# A nanobody interface with a DUF3783 domain-containing protein

## The starting design

The target is a DUF3783 domain-containing protein from Bacillota, and the sequence shown may be one domain of it. The binder is a 120-residue nanobody, numbered sequentially along its chain rather than by an antibody scheme.

Target: MKLIYFDAGNPQKKKELEQLAKSAGYDFVPVTAMQTGQKIGYLAGVSGYRETPLPVLSLPPRIGEDMLLFAQTTADMIDPALELLKKNRISIGLKAIVTPYNVGWTLFELYQELVKERGKIK

Starting nanobody: EVQLVESGGGLVQPGGSLRLSCAASGFTFSLRNMAWFRQAPGKEREFVAESKVDGSTNYGASVVGRFTMSRDDSKNTVYLQMNSLRAEDTAVYYCAARYEEILGYPYQYWGQGTLVTVSS

The two are predicted to dock like this:
Amino acid sequence: MKLIYFDAGNPQKKKELEQLAKSAGYDFVPVTAMQTGQKIGYLAGVSGYRETPLPVLSLPPRIGEDMLLFAQTTADMIDPALELLKKNRISIGLKAIVTPYNVGWTLFELYQELVKERGKIK
Amino acid sequence: EVQLVESGGGLVQPGGSLRLSCAASGFTFSLRNMAWFRQAPGKEREFVAESKVDGSTNYGASVVGRFTMSRDDSKNTVYLQMNSLRAEDTAVYYCAARYEEILGYPYQYWGQGTLVTVSS
């Protein structure tokens, strides 16, 4: 079970999430700005997904806010983690589950879709 | 194990009423938006109503003013009161659940459905 966190530059929130992951039984997987072009399956350690090489002199696409992904997990493990986020007052606007549908997407592609969806759900 | 079990379907005359129930188990009910959908033979699944965790309720245009959705968090149950029923309301009615705050994932859980037939 993995809790994948894209860090948008808040070291205190990252530390709090790492502690939450340990207490909730998740492996904590931090993701940096240099990895936004990687497939979600690679970031989650799913068999058959390899790191995508970056071309020389290329920059990966920018993601403008932090993201939290639940991977290889169930409702029994997601629900307590969400309650712990609320209890500890940790706010993350983009949360998703890694699924067979999105596992082949890049983190940036997921980001774009979540931003669109957030605008429609309200 | 997550389960959504609908009940209360049946045969009813036009202008009549039915109350559907959906009992939920296997997840934290207070973290979920609950919804009703319906599917008539040969048609796409249609949104009917959603009860959000913030207490608000939304209705599909075809049922607004005739159907009322409610939820009872103490019983992990949602209800659909269907009044002024019409022949076009004939469908299998499905209960569904999704996280309020998790995106990129539509309704994660679906019931087996309950048949409502409106016929004279």
């Amino acid at each position: 079970m993995k809790l994948i966190y894209f860090d948008a530059g808040n070291p205190q929130k990252k530390k709090e999430l790492e502690q939450l992951a340990k207490s909730a039984g998740y492996d904590f997987v931090p993701v940096t700005a240099m990895q936004t072009g990687q497939k979600i399956g690679y970031l989650a350690g799913v068999s058959g997904y390899r790191e995508t090489p970056l071309p020389v002199l290329s920059l990966p696409p920018r993601i403008g806010e932090d993201m939290l992904l639940f991977a290889q997990t169930t409702a029994d493990m997601i629900d307590p983690a969400l309650e712990l986020l609320k209890k500890n007052r940790i706010s993350i606007g983009l949360k998703a589950i890694v699924t067979p549908y999105n596992v082949g997407w890049t983190l940036f592609e997921l980001y774009q879709e979540l931003v669109k969806e957030r605008g429609k759900i309200k | 194990e997550v389960q959504l079990v609908e009940s209360g379907g049946g045969l009813v005359q036009p202008g009549g009423s039915l109350r559907l129930s959906c009992a939920a188990s296997g997840f934290t009910f207070s973290l979920r938006n609950m919804a009703w959908f319906r599917q008539a033979p040969g048609k796409e699944r249609e949104f009917v109503a959603e009860s959000k965790v913030d207490g608000s309720t939304n209705y599909g245009a075809s049922v607004v003013g005739r159907f009322t959705m409610s939820r009872d968090d103490s019983k992990n149950t949602v209800y659909l009161q269907m009044n002024s029923l019409r022949a076009e309301d004939t469908a299998v009615y499905y209960c569904a659940a999704r996280y309020e705050e998790i995106l990129g994932y539509p309704y994660q859980y679906w019931g087996q459905g309950t048949l409502v037939t409106v016929s004279s």

All structures here are modelled, and every verdict on binding comes from computation rather than measurement.

The nanobody sits on the target through CDR1 and CDR3. In CDR1, Thr28, Leu31 and Arg32 gather around the target's helical Asp79, contributing hydrogen bonds, packing and a salt bridge, respectively. Tyr99 of CDR3 also hydrogen-bonds to Asp79 while resting on the target's Ile78, Leu82 and Ile97.

Further along CDR3, Glu101 pairs with the target's Lys95, and Ile102 lies on the strand residues Phe70, Lys95, Ala96 and Ile97. Binder Leu103 and Gly104 reach a second target helix carrying Leu114 and Glu117, and binder Tyr105 touches the target's Thr99.

Each design is made from, and compared with, the best so far, called the reference. Initially this is the starting design.

## Between the Asp79 helix and the strands

The first design combines R32Y and Y99F and is predicted to weaken binding. In the reference, binder Arg32 forms a salt bridge with the target's Asp79, and binder Tyr99 hydrogen-bonds to the same residue. The swaps remove the positive charge of one and the hydroxyl of the other, plausibly leaving the carboxylate short of partners. The model finds no reliable pose, and the two effects cannot be separated.

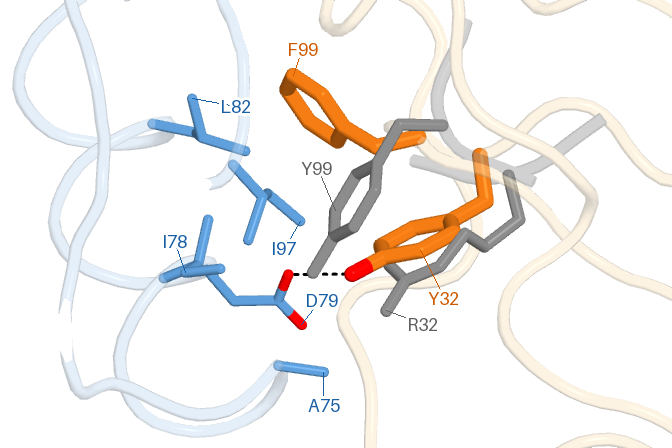
Y99F and R32Y near target Ile78, Asp79, Leu82 and Ile97, with old side chains in gray, new ones in orange and target residues in blue. Throughout, dashed lines are the polar contacts of just the one model drawn; only those that persist from model to model count as bonds in the text.

The swap I102K is also predicted to weaken binding. Binder Ile102 covers a largely nonpolar patch formed by the target's Phe70, Ala96, Ile97 and Lys95. The lysine variant cannot be placed with confidence, but the likely difficulty is the cost of taking a charged group out of water and into this patch.

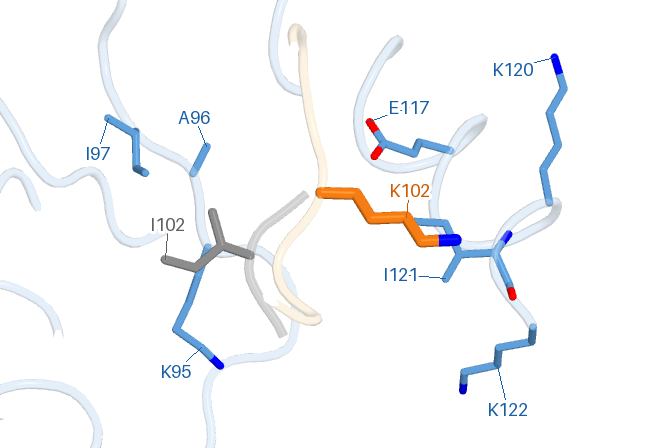
I102K, laid onto the earlier design's pose, near target Lys95, Ala96, Ile97 and Glu117.

Together, R32Y and L103P are predicted to weaken binding severely. Binder Leu103 makes a backbone-to-backbone hydrogen bond with the target's Lys95 and packs against Leu114 and Glu117. Proline has no amide hydrogen and restricts the backbone, so it could disturb this pairing. However, the salt bridge from binder Arg32 is removed too, and the model offers no dependable pose to show which matters more.

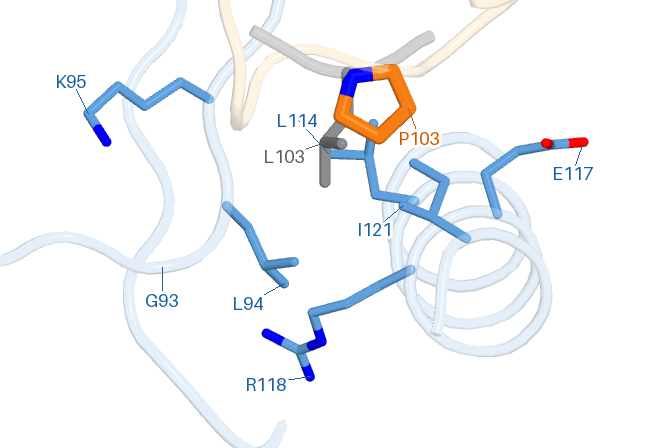
L103P near target Leu94, Lys95, Leu114 and Glu117.

With Y99K alone, predicted binding is much weaker. Binder Tyr99 does two jobs, covering the target's Ile78, Leu82 and Ile97 with its ring while hydrogen-bonding to Asp79. Lysine could in principle pair with the aspartate, yet no convincing complex emerges. A flexible, charged chain is probably a poor substitute for the ring in these hydrophobic surroundings. The starting design remains the reference.

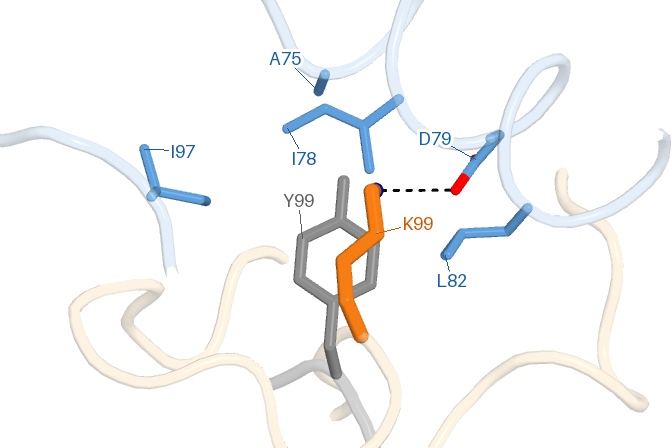
Y99K near target Ile78, Asp79, Leu82 and Ile97.

## CDR1 and the neighbouring CDR3 contacts

T28K leaves predicted binding essentially unchanged. Binder Thr28 packs against the target's Asp79 and hydrogen-bonds to it through both backbone and side chain. Lysine keeps the backbone bond and the packing, gives up the side-chain bond, and reaches the target's Glu83 to form a salt bridge. The exchange appears roughly even, and the swap is not carried forward.

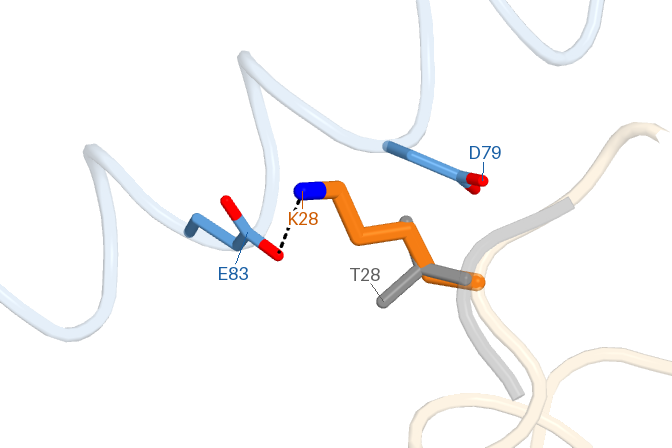
T28K beside target Asp79 and Glu83.

The pair T28Y and S30T is predicted to strengthen binding. Binder Tyr28 loses threonine's side-chain hydrogen bond but retains the backbone bond to the target's Asp79, and it spreads its packing onto Pro80 and Glu83. Binder position 30 has no persistent target contact as either serine or threonine. The broader packing may help, although neither swap is tested alone. This design becomes the reference.

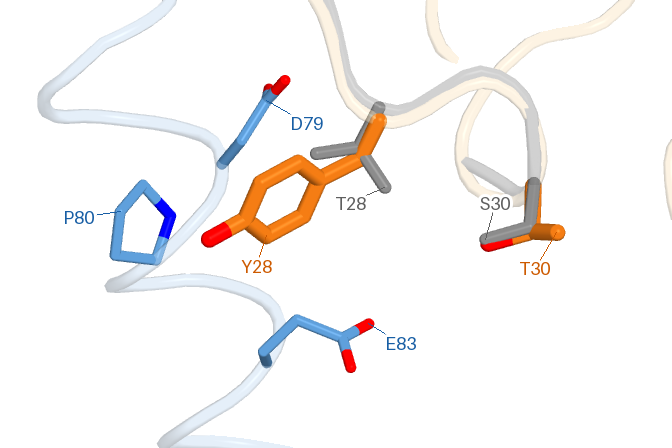
T28Y and S30T, with target Asp79, Pro80 and Glu83.

Y28D is predicted to weaken binding sharply. It replaces the binder ring that lies on the target's Asp79, Pro80 and Glu83 with a short acid, and the pose becomes uncertain. Since threonine, lysine and tyrosine are all accommodated here, repulsion from the two target carboxylates is a likelier explanation than size.

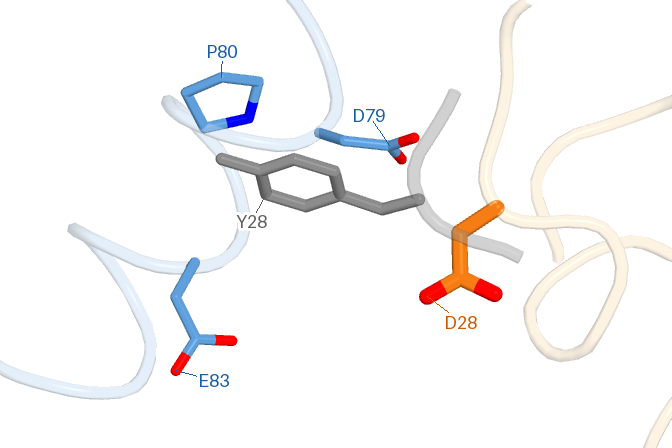
Y28D beside target Asp79, Pro80 and Glu83.

A design carrying F27L and E101W is predicted to bind far more weakly. Binder Phe27 only grazes the target's Asp79, whereas binder Glu101 packs against Lys95 and forms a salt bridge with it. Tryptophan removes that charge pair and adds bulk, while leucine at position 27 could alter how CDR1 folds. With no trustworthy pose, either remains a possible cause.

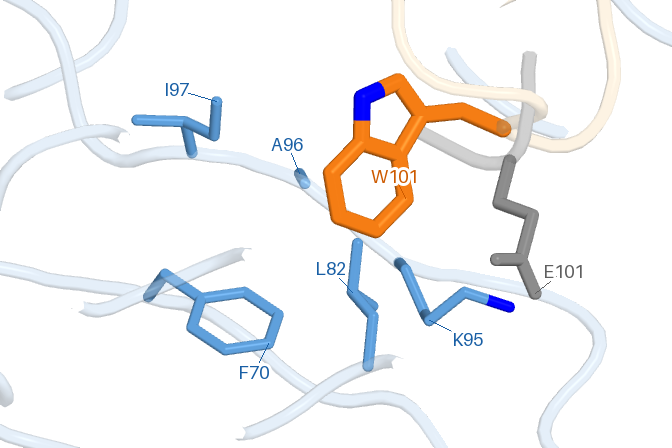
E101W near target Phe70, Leu82, Lys95 and Ile97.

Combining L31I with R32Y is likewise predicted to weaken binding greatly. In the reference, binder Leu31 rests on the target's Asp79 and Leu82, next to the salt bridge from binder Arg32. Isoleucine stays hydrophobic but branches closer to the backbone, and tyrosine cannot supply the charge. The binding mode is unresolved. Loss of the arginine recurs among the weaker designs, though the isoleucine may contribute as well.

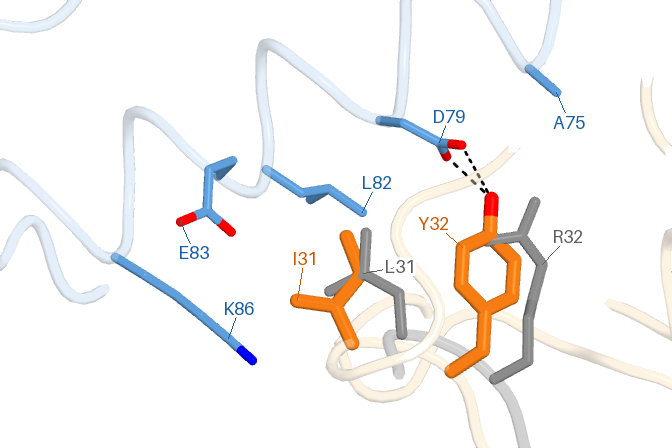
L31I and R32Y near target Asp79, Leu82, Glu83 and Lys86.

## The CDR3 tip and the interface rim

For I102D, the prediction is a large weakening of binding. Aspartate removes the hydrophobic side chain with which the binder covers the target's Phe70, Lys95, Ala96 and Ile97, and no clear pose is found despite the positive lysine nearby. Both charges fare worse than isoleucine at this position, which suggests that the patch calls for nonpolar packing.

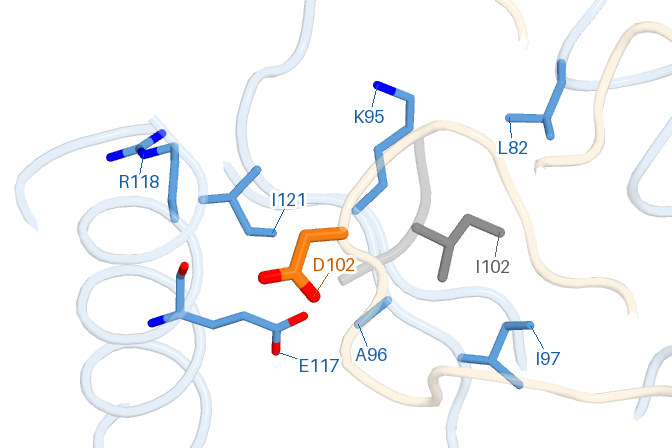
I102D, laid onto the earlier design's pose, near target Leu82, Lys95, Ala96 and Ile97.

The next design pairs Y28T with V53T and is predicted to strengthen binding. Restored binder Thr28 regains its side-chain hydrogen bond to the target's Asp79 and gives up the packing on Pro80 and Glu83. Position 53, in CDR2, makes no lasting target contact before or after, and binder Glu101 stops packing against the target's Lys95.

These contacts do not readily explain the gain. The design differs from the start only by S30T and V53T, so an indirect effect on the loops is possible, and Tyr28 is evidently dispensable. It becomes the new reference.

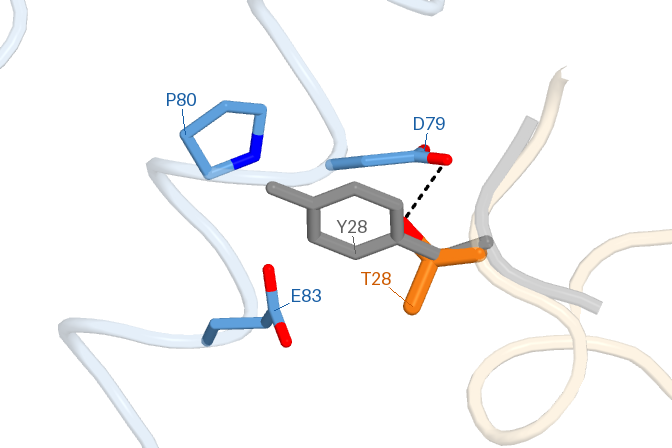
Y28T beside target Asp79, Pro80 and Glu83.

R32F with G104E is predicted to weaken binding substantially. Binder Phe32 makes only glancing contact with the target's Asp79, where arginine forms a salt bridge. Binder Glu104 loses glycine's backbone hydrogen bond to the target's Glu117 and scarcely reaches that residue or Leu114, perhaps because the two acids repel.

Elsewhere, binder Leu103 shifts its packing from the target's Glu117 to Arg118, and binder Tyr105 leaves the target's Ile97. A salt bridge from binder Glu101 to target Lys95 appears but does not compensate. Either swap could account for the decline.

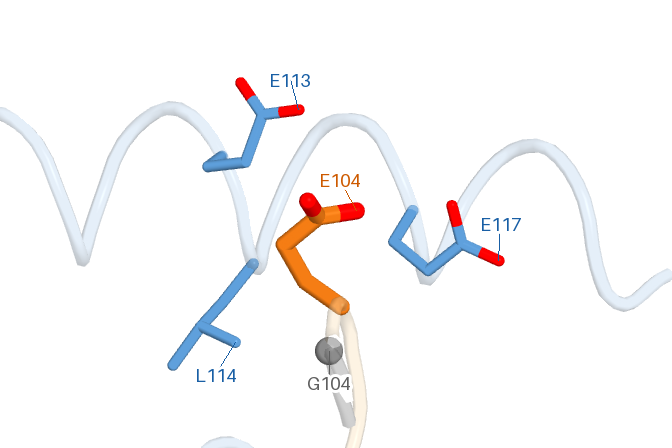
G104E beside target Glu113, Leu114 and Glu117.

The single swap G104L is predicted to strengthen binding. Binder Leu104 also gives up the backbone hydrogen bond to the target's Glu117, but it packs along the helix against Glu113, Leu114 and Glu117. The salt bridge between binder Glu101 and target Lys95 is gained here too. Leucine probably covers both Leu114 and the nonpolar stems of the glutamates, surface that glycine cannot reach. This design takes over as the reference.

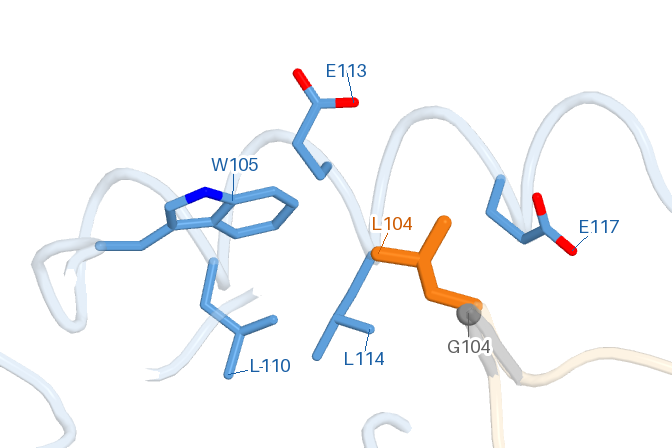
G104L near target Leu110, Glu113, Leu114 and Glu117.

## Around Asp79 and Leu82

Y99L and Y109I together are predicted to weaken binding markedly. Binder Leu99 still packs on the target's Ile78 and Leu82 but loses tyrosine's packing and hydrogen bond with Asp79. Binder position 109 loses a marginal contact with the target's Ala75, while binder Thr28 gains a hydrogen bond to Glu83. The missing contacts with Asp79 are the more obvious explanation, although an effect of Y109I cannot be excluded.

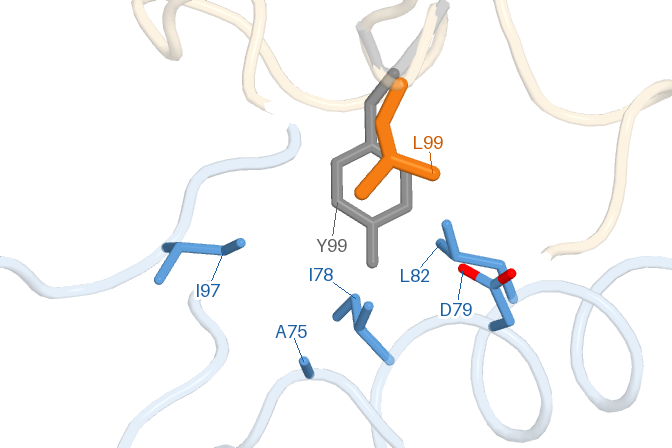
Y99L near target Ile78, Asp79, Leu82 and Ile97.

L31K combined with R32Q gives much weaker predicted binding. In the reference, binder Leu31 packs on the target's Asp79, Leu82 and Lys86, so a lysine there would bring its charge near a hydrophobic residue and another lysine. Glutamine at binder position 32 can donate hydrogen bonds but cannot form a salt bridge with Asp79. The complex is not confidently modelled, and moving the positive charge one position along does not appear to replace the arginine.

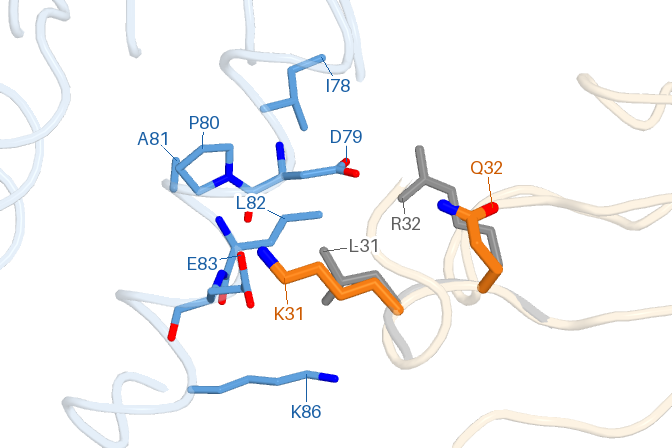
L31K and R32Q, laid onto the earlier design's pose, near target Asp79, Leu82, Glu83 and Lys86.

## The final design

The best design overall is the one produced by G104L. It differs from the start by S30T, V53T and G104L, and it is predicted to bind far more strongly, with a confidently modelled interface. In this model, binder Lys52 in CDR2 also hydrogen-bonds to the backbone of the target's Lys122.

Final nanobody: EVQLVESGGGLVQPGGSLRLSCAASGFTFTLRNMAWFRQAPGKEREFVAESKTDGSTNYGASVVGRFTMSRDDSKNTVYLQMNSLRAEDTAVYYCAARYEEILLYPYQYWGQGTLVTVSS

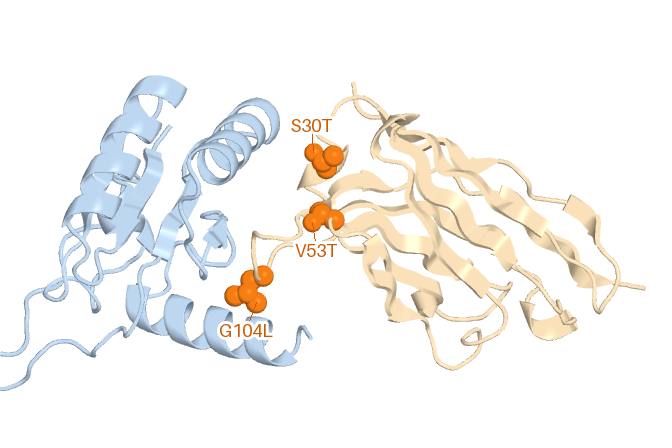
The whole final complex, with the target in pale blue, the binder in pale orange and side chains that differ from the start as orange spheres.

## What the target wants

The predictions favor surrounding the target's Asp79 with complementary partners: a positive arginine at binder position 32, and a tyrosine at 99 that both hydrogen-bonds and covers Ile78 and Leu82. Every design lacking either is predicted to bind more weakly, although Arg32 is never swapped alone. Binder position 28 accepts threonine, lysine or tyrosine, but an acid there is best avoided.

Along the target's strands, the models favor hydrophobic isoleucine at binder position 102 over either charge. They also support keeping binder Glu101 opposite the target's Lys95, Leu103 with its backbone bond to that lysine, and Leu31 against the target's Leu82, though these are changed only in paired swaps.

On the target's second helix, the predictions favor leucine at binder position 104, packing across Glu113, Leu114 and Glu117. This is the only gain traced to a single swap. Threonines at binder positions 30 and 53 accompany predicted gains without steady target contact, and their individual roles remain unresolved.